# Antibody edits against Hypoxic response protein 1

The target is Hypoxic response protein 1 from Planctomycetia: MKKNESVTKIMSANPVSIGQNEPVSAARKLLDEKGIHHLPITDGDQLVGILTSNDFLRVSFGEFGNQDARSLDAILDHTYKLADLMNADPVSIGSHDTVRDAATILANHNFHSVPVVDGARLVGIVTSSDLIQYLLDQY

The starting antibody Fv, numbered sequentially along each chain: VH: QVQLQQSGPGLVKPSQTLSLTCAISGDSISSDFVFWNWIRQSPSRGLEWLGRILYYETWTNDYALSVKSRITINPDTSKNQFSLQLNSVTPEDTAVYYCARLVITPNKRTLIWGQGTLVTVSS VL: DIQMTQSPSSLSASVGDRVTITCRASQTISDFLAWYQQKPGKAPKLLIYAASRLQSGVPSRFSGSGSGTDFTLTISSLQPEDFATYYCQQYYSGRTFGQGTKVEIK

In silico complex, binder last:
Amino acid sequence: MKKNESVTKIMSANPVSIGQNEPVSAARKLLDEKGIHHLPITDGDQLVGILTSNDFLRVSFGEFGNQDARSLDAILDHTYKLADLMNADPVSIGSHDTVRDAATILANHNFHSVPVVDGARLVGIVTSSDLIQYLLDQY
Amino acid sequence: QVQLQQSGPGLVKPSQTLSLTCAISGDSISSDFVFWNWIRQSPSRGLEWLGRILYYETWTNDYALSVKSRITINPDTSKNQFSLQLNSVTPEDTAVYYCARLVITPNKRTLIWGQGTLVTVSS
Amino acid sequence: DIQMTQSPSSLSASVGDRVTITCRASQTISDFLAWYQQKPGKAPKLLIYAASRLQSGVPSRFSGSGSGTDFTLTISSLQPEDFATYYCQQYYSGRTFGQGTKVEIK
């Protein structure tokens, strides 16, 4: 594995994300339908937070349990904004950081992905699968 | 402000149906996203949440597993009330019964209780 | 149903004492735990939700901690108005209460 290789060589550019003013239910649907575990929340192109499937499990099981999906989505949209549920200080890496930096973050946390930023601008995402594929390519 | 006034008989015979009513003032039973609950408390079983109804476009319910086969909670929109029916009661259903209004916001749980009604199940 | 077990079932304490009450869930409930205070003849009063979040209007001497299965309510300096029965309640799946802890004057 090359120690200095840029994370931009392995990242997915234009990652699935959602604007901070979108409904909470839209974020829930993206997480479910895209099969992703971490959803970057943006203000324009700026990363402002991250939302996970566990954030929805917490609210879906707790106060609002035993609702059908349509009723749950309406309750979530009435009760919460994305800022109420998201992590507003997410772990990220810079666009000039290395594959090793991304691997270190994912190895030291129970994450499946890490957003890549240029300043505050969201430019990509690196998944555990991206790192496994990169390793495979190294032979 | 919002107040909950309970009514119903204080004595019920075994095998009969326990029936209580909770009248609402200062709010509508049909307010969106308001949880209308029944809870009971007895020396032998402690505090037990029995169930709730919720209105958004339609009414939905959620009942505690321990009473699900015997319980019904209904709104009465014309009287601005909601009711508890508990079928086939036994002395173990003797308790103080409370209705309660729950509204949830991101940083607050607003919980308003009725005055409580002692219901004794005895032959 | 998720069983909630409180300990102790009762305790005697003096004004100014630090009081600790524990609550254990039969399975993980994350942080979906509430604490209630109840005085004789009154409905329960919500003190804490989400394991550690203090309800509006509740004095800061009350605090909650824990996650998963083990939870604690602490009263840092017991006041005369705090002699009551305290209940934990999970709302992870259904809603079940602990059996209560009575705090009595010594």

Every structure and outcome here is a computed view of the interface, not a laboratory measurement.

## Heavy F to L at position 33, light Y to Q at position 91

Q: Heavy F33 (CDR-H1) rests against target A74, I75 and H78, and light Y91 (CDR-L3) against target G62 and E63. Would these edits make predicted binding worse or better?

A: Worse. The complex cannot be modelled with confidence, so the new contacts are unknown. Losing either aromatic ring could be responsible. The starting antibody remains the working design.

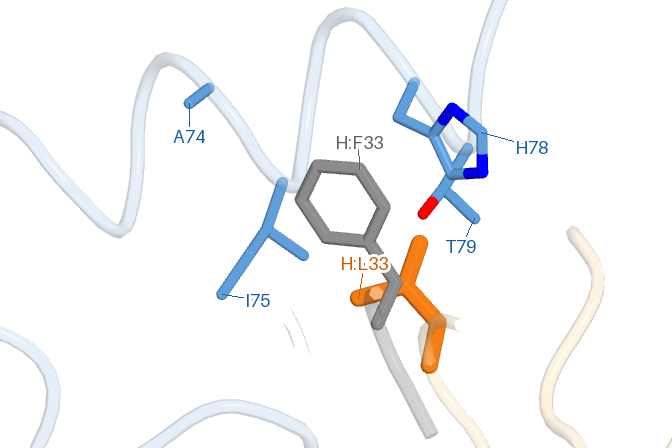
Heavy F to L at position 33 near target A74, I75 and H78, with the old side chain gray, the new one orange and target residues blue. The close-ups each come from a single predicted structure, whose polar contacts are dashed; the text counts only contacts that most of the models share.

## Light F to I at position 32

Q: Light F32 (CDR-L1) lies against target R58, F61 and G62. Going by the prediction, would you keep this variant or drop it?

A: Keep it; predicted binding improves, and this becomes the working design. Light I32 touches target L57 and R58, while heavy I104 and R109 reach target F61. Although hydrogen bonds to target N66 and E63 disappear, the smaller, branched side chain probably lets the surfaces fit together better.

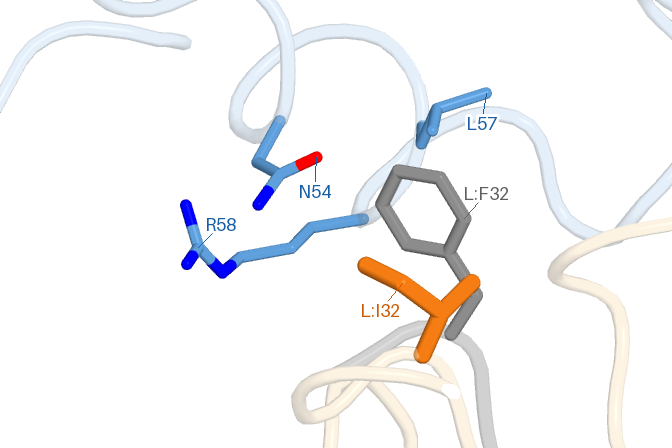
Light F to I at position 32 near target N54, L57 and R58, with the old binder laid onto the new pose.

## Heavy R to S at position 109, light S to N at position 30

Q: Heavy R109 (CDR-H3) touches target F61 and forms a salt bridge with target E63. Light S30 (CDR-L1) hydrogen-bonds to target N54. Do these edits tend to improve or spoil modelled binding?

A: They tend to improve it, and both join the working design. Heavy S109 keeps F61 but gives up the salt bridge. Light N30 keeps the hydrogen bond and adds packing against N54. Heavy I104 and P106 gain contact with target Y80 and T79, respectively. Closer packing may outweigh the lost charge pair, though neither edit can be credited alone.

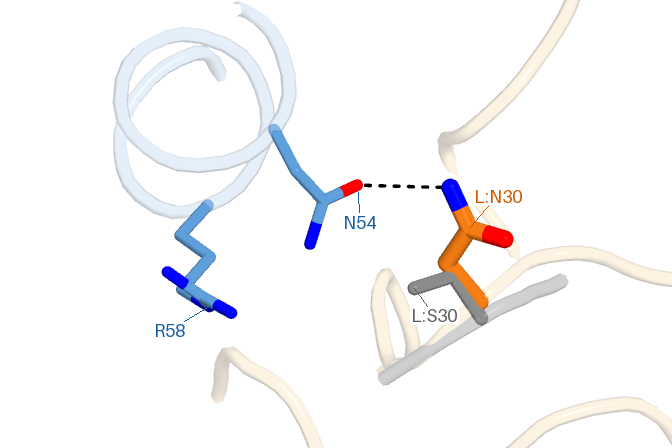
Light S to N at position 30 near target N54 and R58.

## Heavy F to N at position 35

Q: Heavy F35 (CDR-H1) contacts target E63 and I75. Is the antibody predicted to bind better with this edit?

A: No, worse, so the edit is dropped. Heavy N35 still touches E63 but loses I75, and heavy I104 loses target Y80. A short polar amide seems a poor substitute for a ring that reaches the hydrophobic I75.

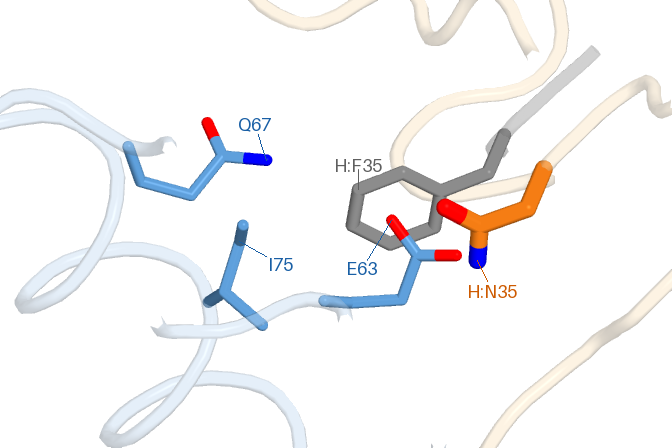
Heavy F to N at position 35 near target E63, Q67 and I75.

## Heavy L to D at position 54, light R to H at position 95

Q: Heavy L54 (CDR-H2) grazes target Q67, S71 and I75. Light R95 (CDR-L3) hydrogen-bonds to the backbone of target F61, touches G62 and forms a salt bridge with E63. Does computed binding rise after these edits?

A: No, it falls sharply, and neither is kept. Heavy D54 gains a hydrogen bond to S71, but light H95 retains only the G62 contact. Histidine, shorter and mostly uncharged, probably cannot replace arginine here, although the new aspartate may also contribute.

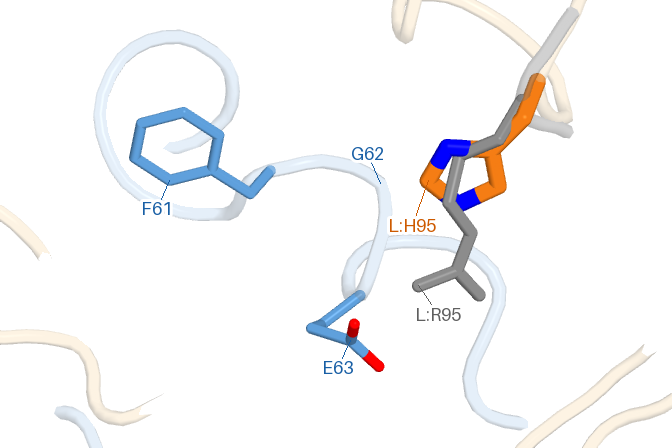
Light R to H at position 95 near target F61, G62 and E63.

## Heavy S to I at position 109, light R to N at position 95

Q: Heavy S109 touches target F61, and light R95 engages the target loop from F61 to E63. Would this pair make expected binding worse or better?

A: Worse, so the working design stands. Heavy I109 keeps F61, but light N95 only brushes it, with no hydrogen bond or salt bridge. Heavy I104 also loses target Y80. The missing arginine is again a likely, though unisolated, cause.

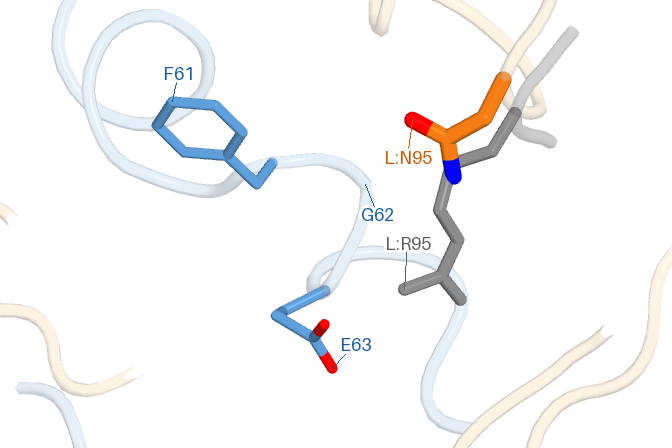
Light R to N at position 95 near target F61, G62 and E63.

## Heavy F to E at position 35, heavy I to K at position 104

Q: Heavy F35 meets target E63 and I75, and heavy I104 (CDR-H3) sits against target F64 and Y80. Would you keep this variant or drop it?

A: Drop it; predicted binding suffers. Heavy K104 forms a salt bridge with E63 and hydrogen bonds to the backbone of target V59 and F61. However, heavy E35 puts a negative charge beside E63, and salt bridges vanish from heavy R52 to E63 and from heavy E57 to target R70. Repulsion and lost hydrophobic packing plausibly outweigh the new bonds.

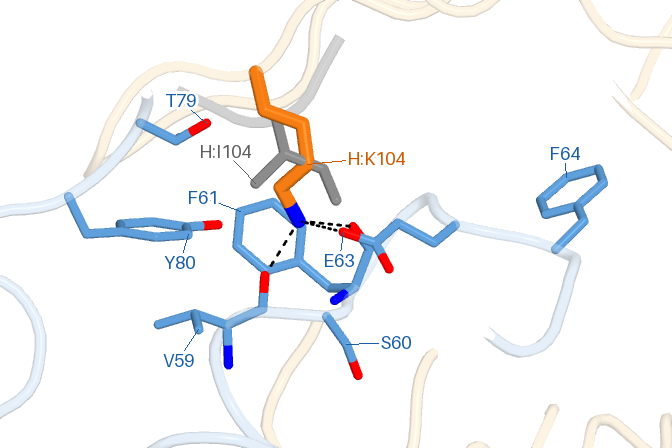
Heavy I to K at position 104 near target V59, F61, E63, F64 and Y80.

## Heavy R to N at position 52, light D to M at position 31

Q: Heavy R52 (CDR-H2) forms a salt bridge with target E63. Light D31 (CDR-L1) forms one with target R58 and hydrogen-bonds to target N54. Do these edits tend to improve or spoil predicted binding?

A: They spoil it badly and are discarded. The antibody adopts a different pose, with heavy N52 making no stable contact and light M31 meeting target D84. The lost charge pairs probably helped set the orientation.

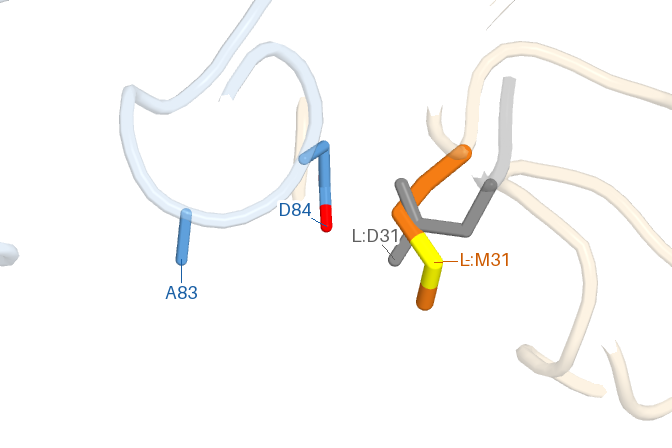
Light D to M at position 31 near target A83 and D84, with the old binder laid onto the new pose.

## Light Y to P at position 91

Q: Light Y91 now lies against target R58, F61 and G62 and hydrogen-bonds to the R58 backbone. Is modelled binding better with this edit?

A: No, far worse, so tyrosine stays. Light P91 touches F61 and makes a backbone hydrogen bond with G62, but loses R58 entirely. Light R95 also stops packing against G62. Proline probably lacks the reach and hydroxyl this site favors.

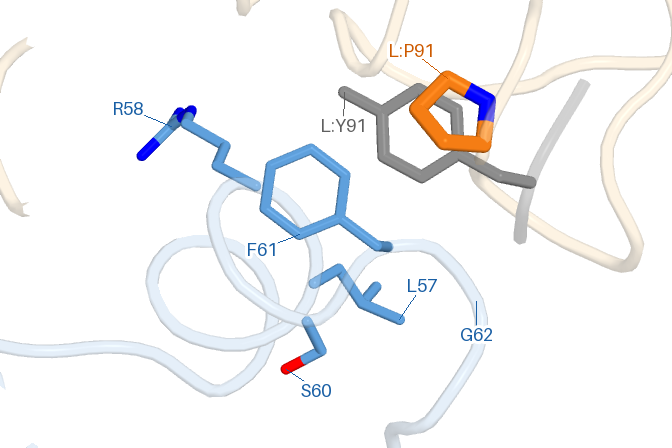
Light Y to P at position 91 near target R58, F61 and G62.

## Heavy S to T at position 109, light Y to G at position 91

Q: Heavy S109 contacts target F61, while light Y91 spans target R58, F61 and G62. Does predicted binding rise after these edits?

A: No, it falls steeply, and both are dropped. Heavy T109 keeps F61, light G91 hardly reaches F61 or G62, and heavy I104 loses target Y80. Given the proline result, removing the tyrosine is the likelier cause.

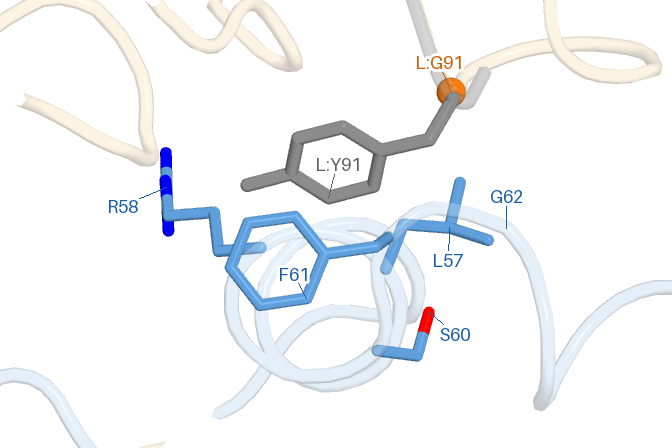
Light Y to G at position 91 near target R58, F61 and G62.

## Heavy Y to R at position 56, light I to T at position 32

Q: Heavy Y56 (CDR-H2) rests on target A74, and light I32 on target N54, L57 and R58. Would these edits make computed binding worse or better?

A: Far worse, and neither is carried forward. No reliable pose emerges, so contacts cannot explain the result. Both edits put more polar side chains against partly hydrophobic surfaces, which may matter.

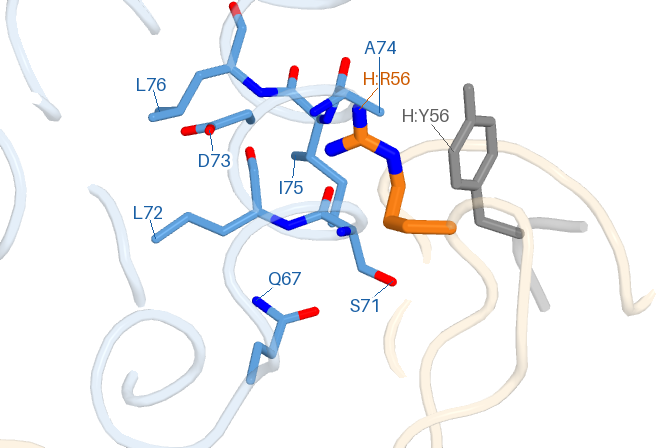
Heavy Y to R at position 56 near target S71, A74 and I75, with the variant laid onto the earlier design's pose.

## Light I to Q at position 32, light Y to K at position 49

Q: Light I32 contacts target N54, L57 and R58, and light Y49, in the framework, touches target F61. Would you keep this variant or drop it?

A: Drop it; predicted binding suffers greatly. Light Q32 still touches L57 and R58 and hydrogen-bonds to N54, but light D31 loses its own bond to N54. Light K49 keeps F61, while heavy-chain contacts with target T79 and Y80 are lost. Polar and charged replacements may suit L57 and F61 poorly, even when contact persists.

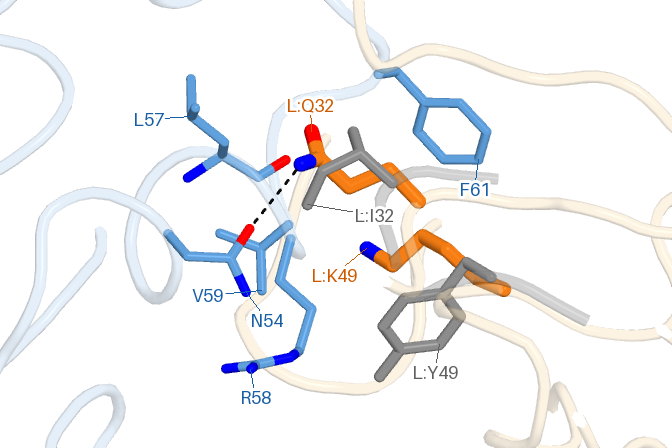
Light I to Q at position 32 and Y to K at position 49 near target N54, L57, R58 and F61.

## Heavy Y to F at position 56, heavy S to R at position 109

Q: Heavy Y56 touches target A74, and heavy S109 touches target F61. Do these edits tend to improve or spoil expected binding?

A: They tend to spoil it, leaving the working design unchanged. Both contacts survive, but heavy R109 does not regain its earlier salt bridge, and heavy I104 and P106 lose target Y80 and T79. The bulkier residue may shift CDR-H3, though the missing hydroxyl at heavy 56 could also count.

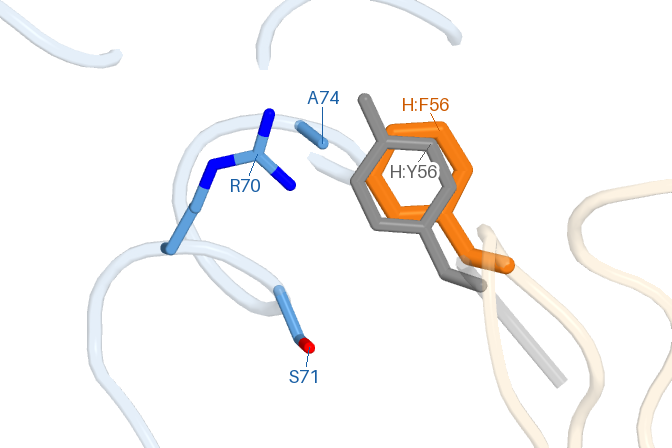
Heavy Y to F at position 56 near target R70, S71 and A74.

## Heavy I to Y at position 104, heavy K to G at position 108

Q: Heavy I104 sits against target F64 and Y80, while heavy K108, also in CDR-H3, has no lasting target contact. Is the antibody predicted to bind better with these edits?

A: Yes, better, and both are kept. Heavy Y104 lies against target S60, F61, E63 and F64 and hydrogen-bonds to the S60 backbone. Heavy G108 skims F61 and Y80, and heavy P106 loses target T79 and Y80. The ring may fill this site better, and glycine may help the loop adjust, but their effects cannot be separated.

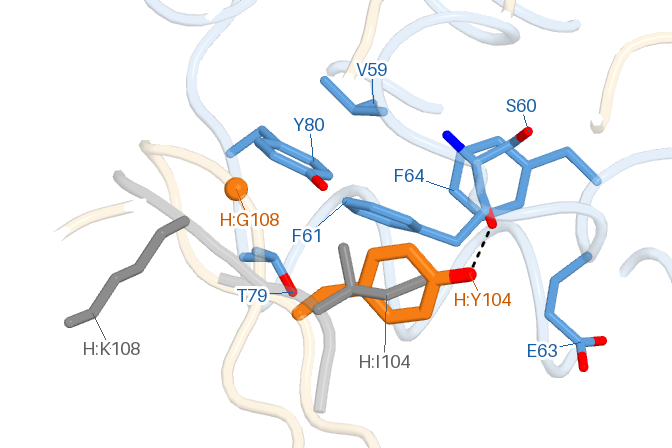
Heavy I to Y at position 104 and K to G at position 108 near target S60, F61, E63, F64 and Y80.

## What this target wants from a binder

The best design carries light N30 and I32 with heavy Y104, G108 and S109. It has a confidently modelled interface and is predicted to bind far better than the starting antibody.

Its sequence: VH: QVQLQQSGPGLVKPSQTLSLTCAISGDSISSDFVFWNWIRQSPSRGLEWLGRILYYETWTNDYALSVKSRITINPDTSKNQFSLQLNSVTPEDTAVYYCARLVYTPNGSTLIWGQGTLVTVSS VL: DIQMTQSPSSLSASVGDRVTITCRASQTINDILAWYQQKPGKAPKLLIYAASRLQSGVPSRFSGSGSGTDFTLTISSLQPEDFATYYCQQYYSGRTFGQGTKVEIK

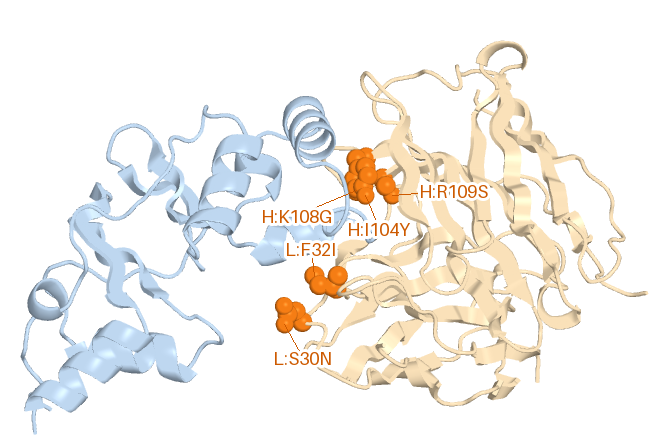
The whole final complex, with the target pale blue, the binder pale orange and side chains that differ from the start as orange spheres.

The predictions favor aromatic side chains around target R58 to F64, supplied by light Y49, light Y91 and heavy Y104. Heavy F33, F35 and Y56 together cover the helical patch at target A74, I75 and H78. Near target L57, they favor a compact hydrophobic residue at light 32. Single edits support light I32, light Y91 and heavy F35, while the other preferences rest on paired edits or modelled contacts.

They also favor complementary charges: heavy R52 and light R95 for target E63, light D31 for target R58, and heavy E57 for target R70. Light N30 offers an amide to target N54, and a small residue appears to suit heavy 109.

The predictions argue against shrinking light Y91, making the hydrophobic contacts polar, removing those charge partners or adding another acid beside target E63. A new hydrogen bond or salt bridge is no assurance of better predicted binding when established contacts are lost with it.